Client: The target is the chemotaxis protein CheX from Heliomicrobium: MDVKHIDPFLEALHNVLPMLGFQQITRGKLSVGERFVSGKGVIVLIGTTGDVAGNIAYNLTEEVSKKIASTMMGGMPVDTFDALAQSAVSELVNMLTANAAMTLESRQIKMDISPPTIILGQNSTVTICNSRFLTVEYVVDGMKIDVNFGFNQK

The starting nanobody, numbered sequentially, is: QVQLVESGGGLVQAGGSLRLSCAASERTRFIRAMGWFRQAPGKEREFVAAIKWSDGSTDYADSVKGRFTISRDNNKNTISLQMNSLKPEDTAVYYCAASLSTLLVYNRALALHWGQGTQVTVSS

This is the structural model for those sequences.
């Protein structure tokens, strides 16, 4: 994994999340996985093409996902992770990934993104690449957001 | 950098009509919605209308439903707000907004870009 392709995602968190009222954003553990991401409750998957082609999987607990959905909807309570709440989480993931893509484009690195796909379930298994992928843990006001980067490397 | 420029504001009698326009200086493929907010003196900026870029679906504040119509130009980065049956309560500065999210109706913090605003004054 090339660090210049990953750093824009940390920047995207700092660009996007404070406007929604999130304050503490830190990068936690880095780890390496193979082919499959095991879901913690909610996976949001985005495909990429261009200079940085592959799959990005955001992996969240349902508890974190409900809090994100509530914030996206202006503080509206989320008791059930229904279709609207699921859409709200997918929208935030799209905003973060799109922000990172715009940063990459400003650095002459093209990345187009697909509409997000949401996958529900504890221990769901999602193929994101054919080989190794990088997992970056982000901590946002105590909430853990794992981002799994399954980019094809030459 | 996206810049939003509003036009079409002005003074109008109650019961009258105005049409606002908002042009974006450039279009990124990531904008998912554009819309209108308004702010009356001493009040917070409130949602008026939004249009989703993918399917053209619309959201309206209850206070303007049936009187205001948001639309987009098929070939340009422009949205319009047709305001009919105007009331003195509609007096405000109207702001255009663009967002990477379709949830503007719920949360104005999701607006990525704001215009500088255009004054609409409805006299009785």
């Amino acid at each position: 994994m090339d660090v210049k392709h990953i750093d824009p995602f940390l920047e995207a968190l700092h660009n996007v999340l404070p406007m929604l009222g999130f304050q503490q954003i830190t990068r936690g553990k880095l780890s390496v996985g193979e082919r499959f991401v095991s879901g913690k409750g909610v996976i949001v998957l985005i495909g990429t093409t261009g200079d940085v082609a592959g799959n990005i999987a955001y992996n969240l607990t349902e508890e974190v996902s409900k809090k994100i959905a509530s914030t996206m909807m202006g503080g509206m309570p989320v008791d059930t992770f229904d279709a609207l709440a699921q859409s709200a989480v997918s929208e935030l993931v799209n905003m973060l990934t799109a922000n990172a893509a715009m940063t990459l484009e400003s650095r002459q690195i093209k990345m187009d993104i697909s509409p997000p796909t949401i996958i529900l379930g504890q221990n769901s298994t999602v193929t994101i690449c054919n080989s190794r992928f990088l997992t970056v843990e982000y901590v946002v006001d105590g909430m853990k957001i794992d981002v799994n980067f399954g980019f094809n490397q030459k | 950098q996206v810049q939003l420029v509003e036009s079409g504001g002005g003074l109008v009698q109650a019961g009258g009509s105005l049409r606002l326009s908002c042009a974006a200086s450039e279009r990124t493929r990531f904008i998912r919605a554009m819309g209108w907010f308004r702010q009356a003196p001493g009040k917070e900026r409130e949602f008026v209308a939004a249009i989703k870029w993918s399917d053209g679906s619309t959201d309206y504040a209850d206070s303007v439903k049936g009187r205001f119509t948001i639309s987009r130009d098929n070939n340009k980065n422009t949205i319009s707000l047709q305001m009919n049956s105007l009331k003195p309560e509609d007096t405000a500065v109207y702001y255009c907004a663009a967002s990477l999210s379709t949830l503007l109706v719920y949360n104005r913090a999701l607006a990525l870009h704001w215009g500088q605003g255009t004054q609409v004054t409805v006299s009785s």

Consultant: However plausible they look, the structures and binding effects here are all computed, not measured.

Client: What does S to N at position 101 of the nanobody do?

Consultant: Computed binding goes down sharply. In CDR3, S101 hydrogen-bonds to the target's E91 and rests against its M95. The mutant has no reliable pose, so I can only infer that the larger amide fits this spot poorly. The starting design remains the baseline.

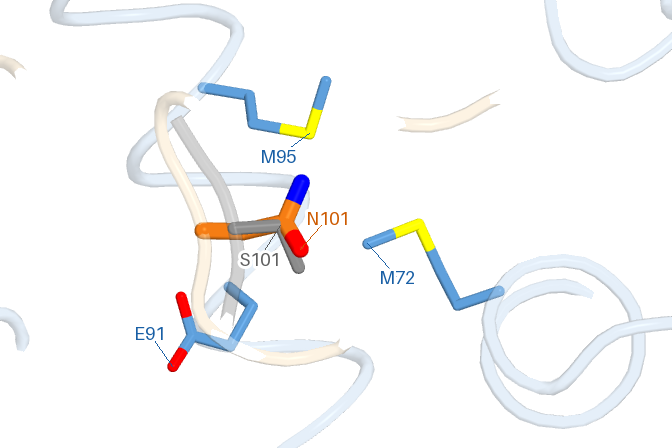
S to N at position 101 near target M72, E91 and M95, with the old side chain gray, the new one orange and target residues blue. Dashes in these pictures mark polar contacts in a single prediction; only those that persist from model to model count as bonds in the text.

Client: And Y to H at position 106?

Consultant: That mutant is predicted to bind more weakly. Y106, also in CDR3, lies against the target's M73 and L84, while histidine keeps only M73. A smaller, more polar ring probably covers this greasy patch less well.

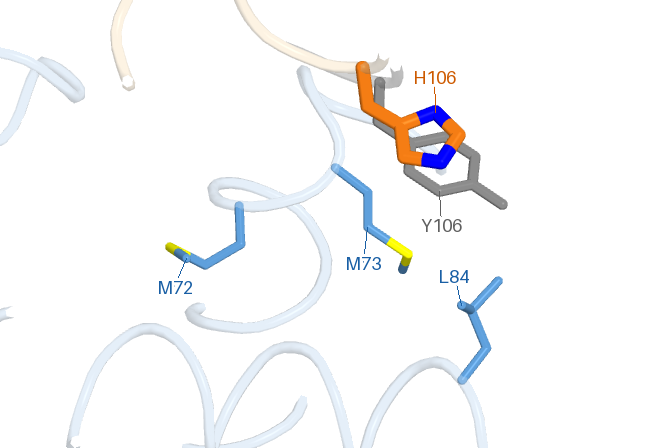
Y to H at position 106, beside target M72, M73 and L84.

Client: What about F to I at position 30, in CDR1?

Consultant: It is predicted to be harmful. F30 nestles among the target's A98, A101, M102 and I113, whereas isoleucine only grazes M102. The nanobody's N107 gains a hydrogen bond to the target's M72 backbone, but its R29 loses salt bridges to target E105 and D112 and a hydrogen bond to the M111 backbone. The ring seems to steady its neighbor too.

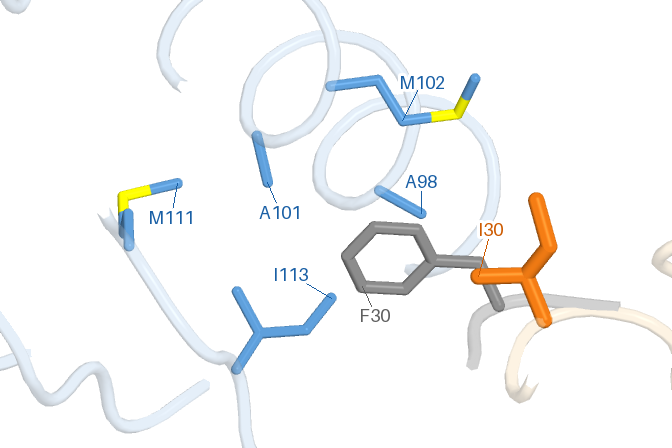
F to I at position 30, with target A98, A101, M102, M111 and I113.

Client: Suppose we combine R to Y at position 29, S to Q at position 101 and L to I at position 103?

Consultant: Computed binding falls a long way. The mutations replace R29 with its salt bridges, S101 with its bond to target E91, and L103, which touches target M72 and A88. There is no trustworthy pose, and no single mutation can be blamed.

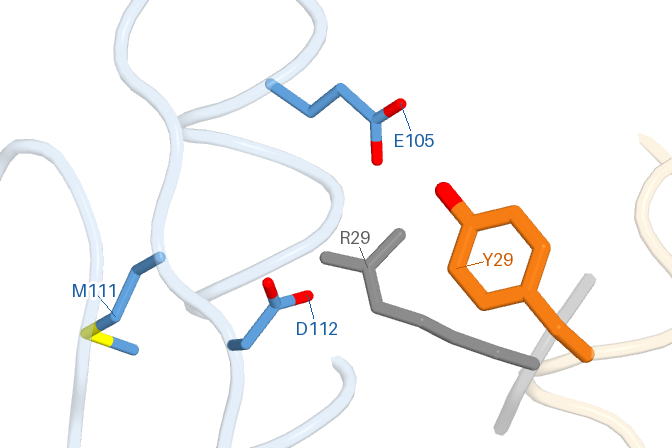
R to Y at position 29, with the mutant laid onto the baseline's pose near target E105, M111 and D112.

Client: How does R to S at position 32 fare?

Consultant: Computed binding goes down. This CDR1 arginine leans on the target's N94, which serine hardly reaches, so length probably matters. The nanobody's N107 again gains a bond to the target's M72 backbone, without making up the loss.

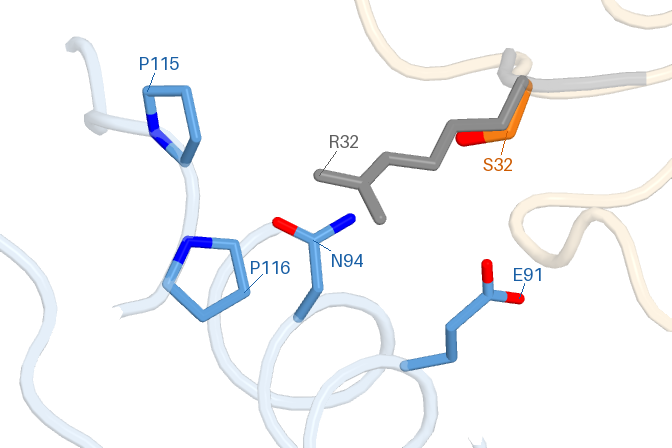
R to S at position 32, near target E91, N94, P115 and P116.

Client: And L to Q at position 110, in CDR3?

Consultant: The mutant is predicted to bind more weakly. L110 sits against the target's L20, M72 and M95. Glutamine keeps only M72, adding a hydrogen bond to its backbone. Elsewhere, the nanobody's L100 backbone gains a bond to target N94, and R29 loses its bond to target M111. New polar contacts seem a poor trade for hydrophobic coverage here.

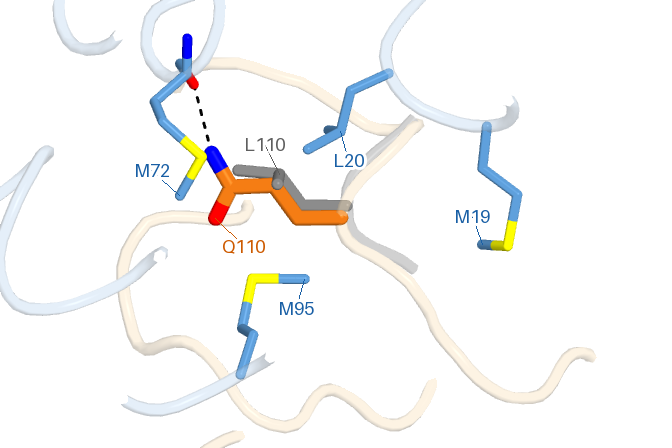
L to Q at position 110, among target M19, L20, M72 and M95.

Client: What happens with A to V at position 109?

Consultant: It is predicted to be very harmful. Both side chains merely brush the target's M19 and L20, and the nanobody's L112 even gains contact with M19. The contacts don't explain this drop.

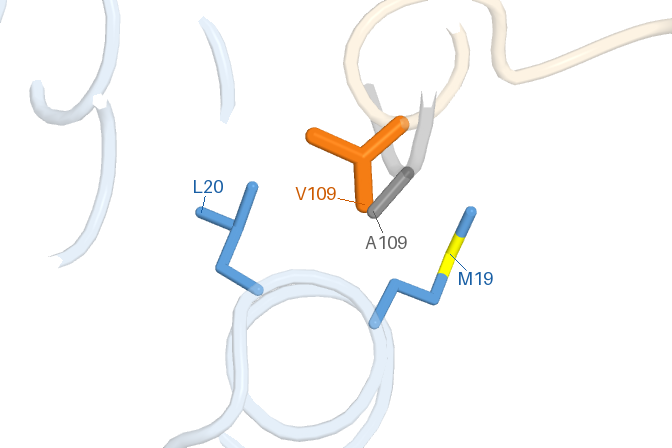
A to V at position 109, next to target M19 and L20.

Client: What about L to F at position 110?

Consultant: Computed binding drops. Phenylalanine keeps all three of leucine's partners, but the nanobody's L103 loses target M72, and its Y106 loses target M73. The L100 and R29 hydrogen bonds change as they do with glutamine, and R29 gains some packing against target D112. The bulkier ring may nudge the rest of CDR3 out of place.

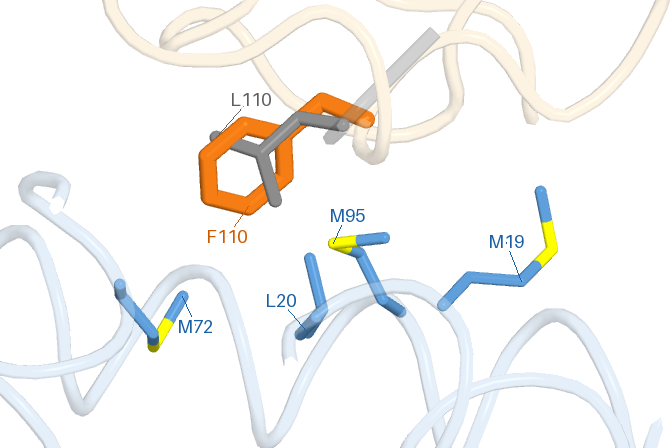
L to F at position 110, among target M19, L20, M72 and M95.

Client: And N to E at position 107?

Consultant: This mutant is predicted to bind far more weakly. N107, in CDR3, hydrogen-bonds to the target's T71 backbone and sits against its G74. No dependable pose emerges with glutamate, which is longer, negatively charged and unable to donate a side-chain hydrogen bond. Any of these could matter.

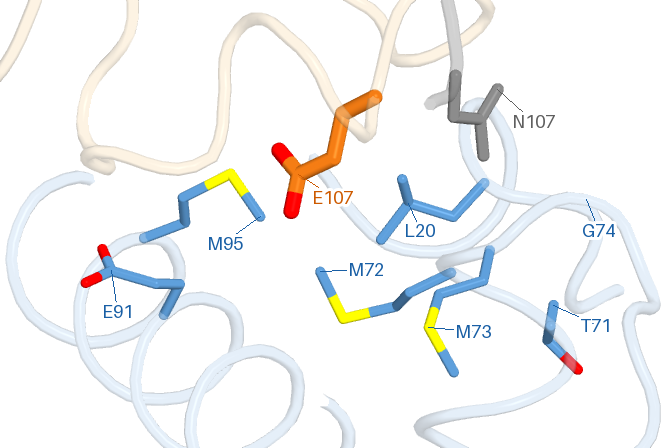
N to E at position 107, with target L20, T71, M72, M73, G74, E91 and M95.

Client: What if CDR3 takes T to P at position 102, L to F at position 103 and R to P at position 108?

Consultant: Computed binding goes up, and this mutant becomes the baseline. Where L103 touches only the target's M72 and A88, F103 also reaches M73, L84, S87 and E91. P102 still touches target E91 but lacks threonine's two hydrogen bonds to it, and the nanobody's S101 loses its bond as well. Neither residue at position 108 makes lasting contact. The ring's wider reach may be responsible, but this mutant alone can't show that.

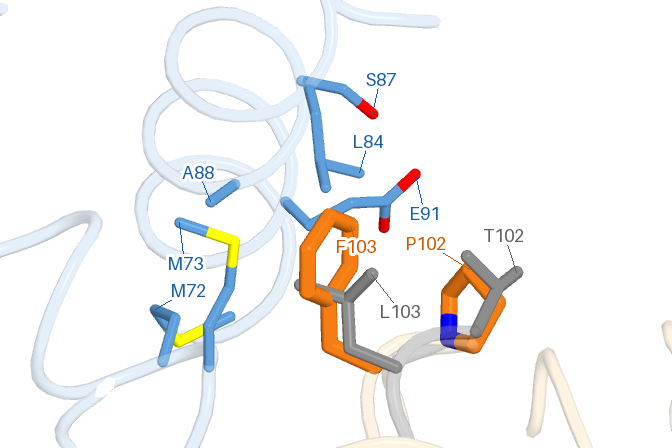
L to F at position 103 and T to P at position 102, with target M72, M73, L84, S87, A88 and E91.

Client: From there, what does P to T at position 102 do?

Consultant: It is predicted to be helpful. Unlike proline, threonine has a backbone NH and a hydroxyl to offer a carboxylate. Both hydrogen bonds to the target's E91 return, as does the one from the nanobody's S101. The baseline now has T102, with F103 and P108 carried forward.

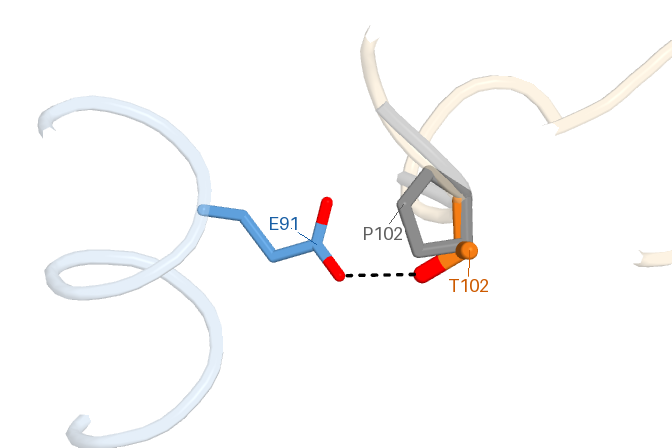
P to T at position 102, beside target E91.

Client: And F to L at position 103?

Consultant: Computed binding goes down steeply. Leucine keeps the target's M72, A88 and E91 but gives up M73, L84 and S87, and the nanobody's Y106 also loses L84. This isolates F103 as a major contributor, probably because its broad ring fills the space between two stretches of helix. F103 stays.

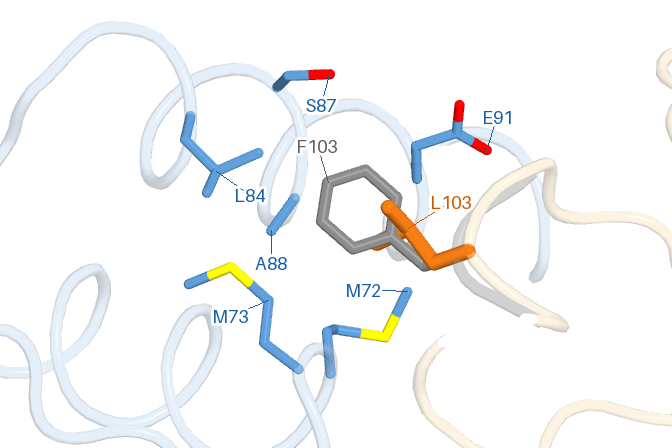
F to L at position 103, among target M72, M73, L84, S87, A88 and E91.

Client: How about S to T at position 101?

Consultant: The mutant is predicted to bind more tightly and becomes the baseline. Threonine keeps the hydrogen bond to the target's E91 and the contact with M95, and now touches M72 too. Given the asparagine result, this site seems to suit a compact hydroxyl side chain, with room for an extra methyl.

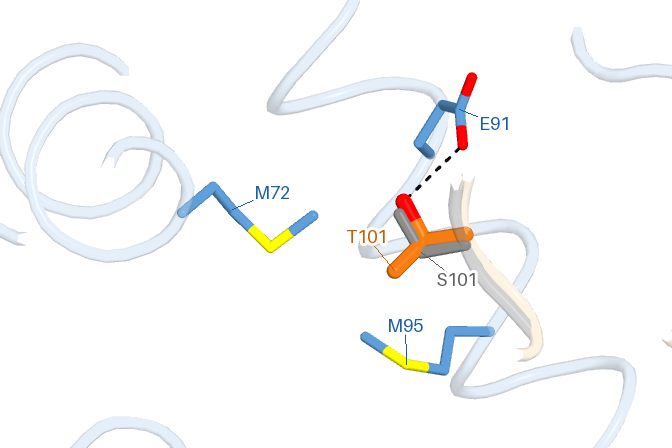
S to T at position 101, with target M72, E91 and M95.

Client: What does F to G at position 30 do?

Consultant: It is predicted to be harmful. With no side chain, glycine loses all four of the ring's partners. Three other nanobody contacts go too: R29's salt bridge to target D112, R32's to target E91, and L100's contact with target M102. As with isoleucine, removing the ring appears to loosen its surroundings.

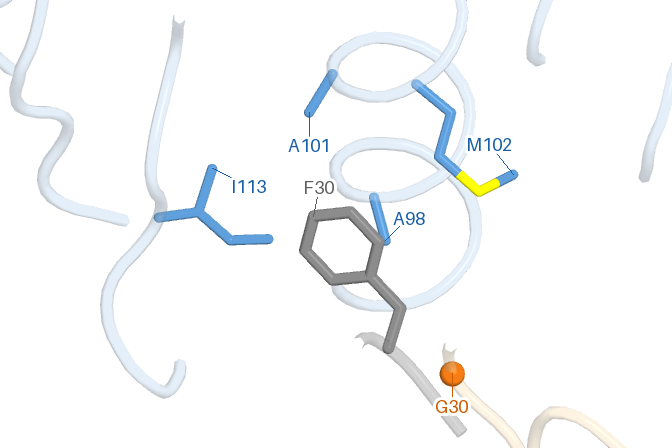
F to G at position 30, facing target A98, A101, M102 and I113.

Client: And R to V at position 29?

Consultant: Computed binding goes down. R29 forms salt bridges with the target's E105 and D112, while valine makes no stable contact. That acidic pair likely needs a long, positively charged partner.

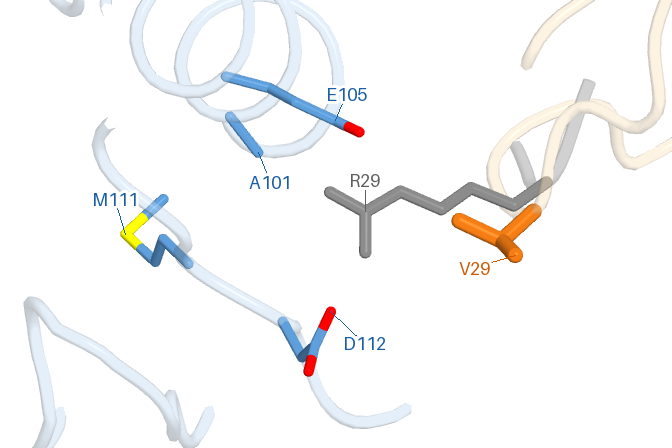
R to V at position 29, near target A101, E105, M111 and D112.

Client: Which design comes out best overall?

Consultant: The baseline with S to T at position 101, L to F at position 103 and R to P at position 108. It is predicted to bind far more tightly than the start, with a confidently modelled interface, though P108's own contribution is unknown.

Its sequence is: QVQLVESGGGLVQAGGSLRLSCAASERTRFIRAMGWFRQAPGKEREFVAAIKWSDGSTDYADSVKGRFTISRDNNKNTISLQMNSLKPEDTAVYYCAASLTTFLVYNPALALHWGQGTQVTVSS

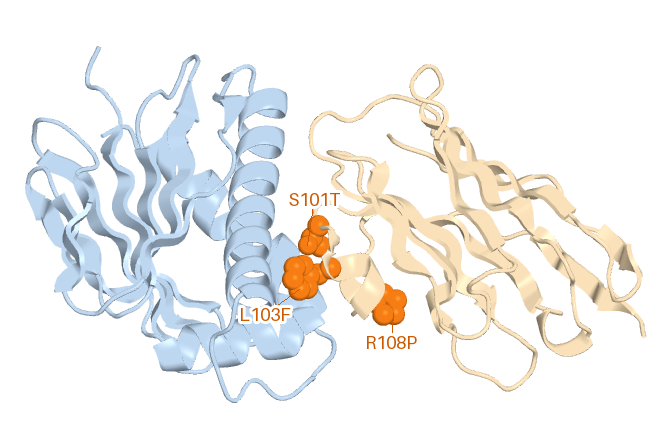
The whole final complex, with the target pale blue, the nanobody pale orange and the side chains that differ from the start as orange spheres.

Client: So what does this target want from a binder?

Consultant: The predictions favor hydrophobic coverage of its methionine-rich helices, with well-placed polar contacts. In CDR3, that means phenylalanine at 103 over the target's M72, M73 and L84, tyrosine at 106 beside it, and leucine at 110 against target L20 and M72. Threonines at 101 and 102 hydrogen-bond to target E91, and asparagine at 107 to the target's T71 backbone.

In CDR1, they favor phenylalanine at 30 for the patch around target M102 and I113, arginine at 29 for target E105 and D112, and arginine at 32 for target E91 and N94.

They argue against shrinking the aromatics or arginines, and against asparagine at 101, proline at 102, glutamate at 107, valine at 109, and a polar or bulkier replacement for the nanobody's L110.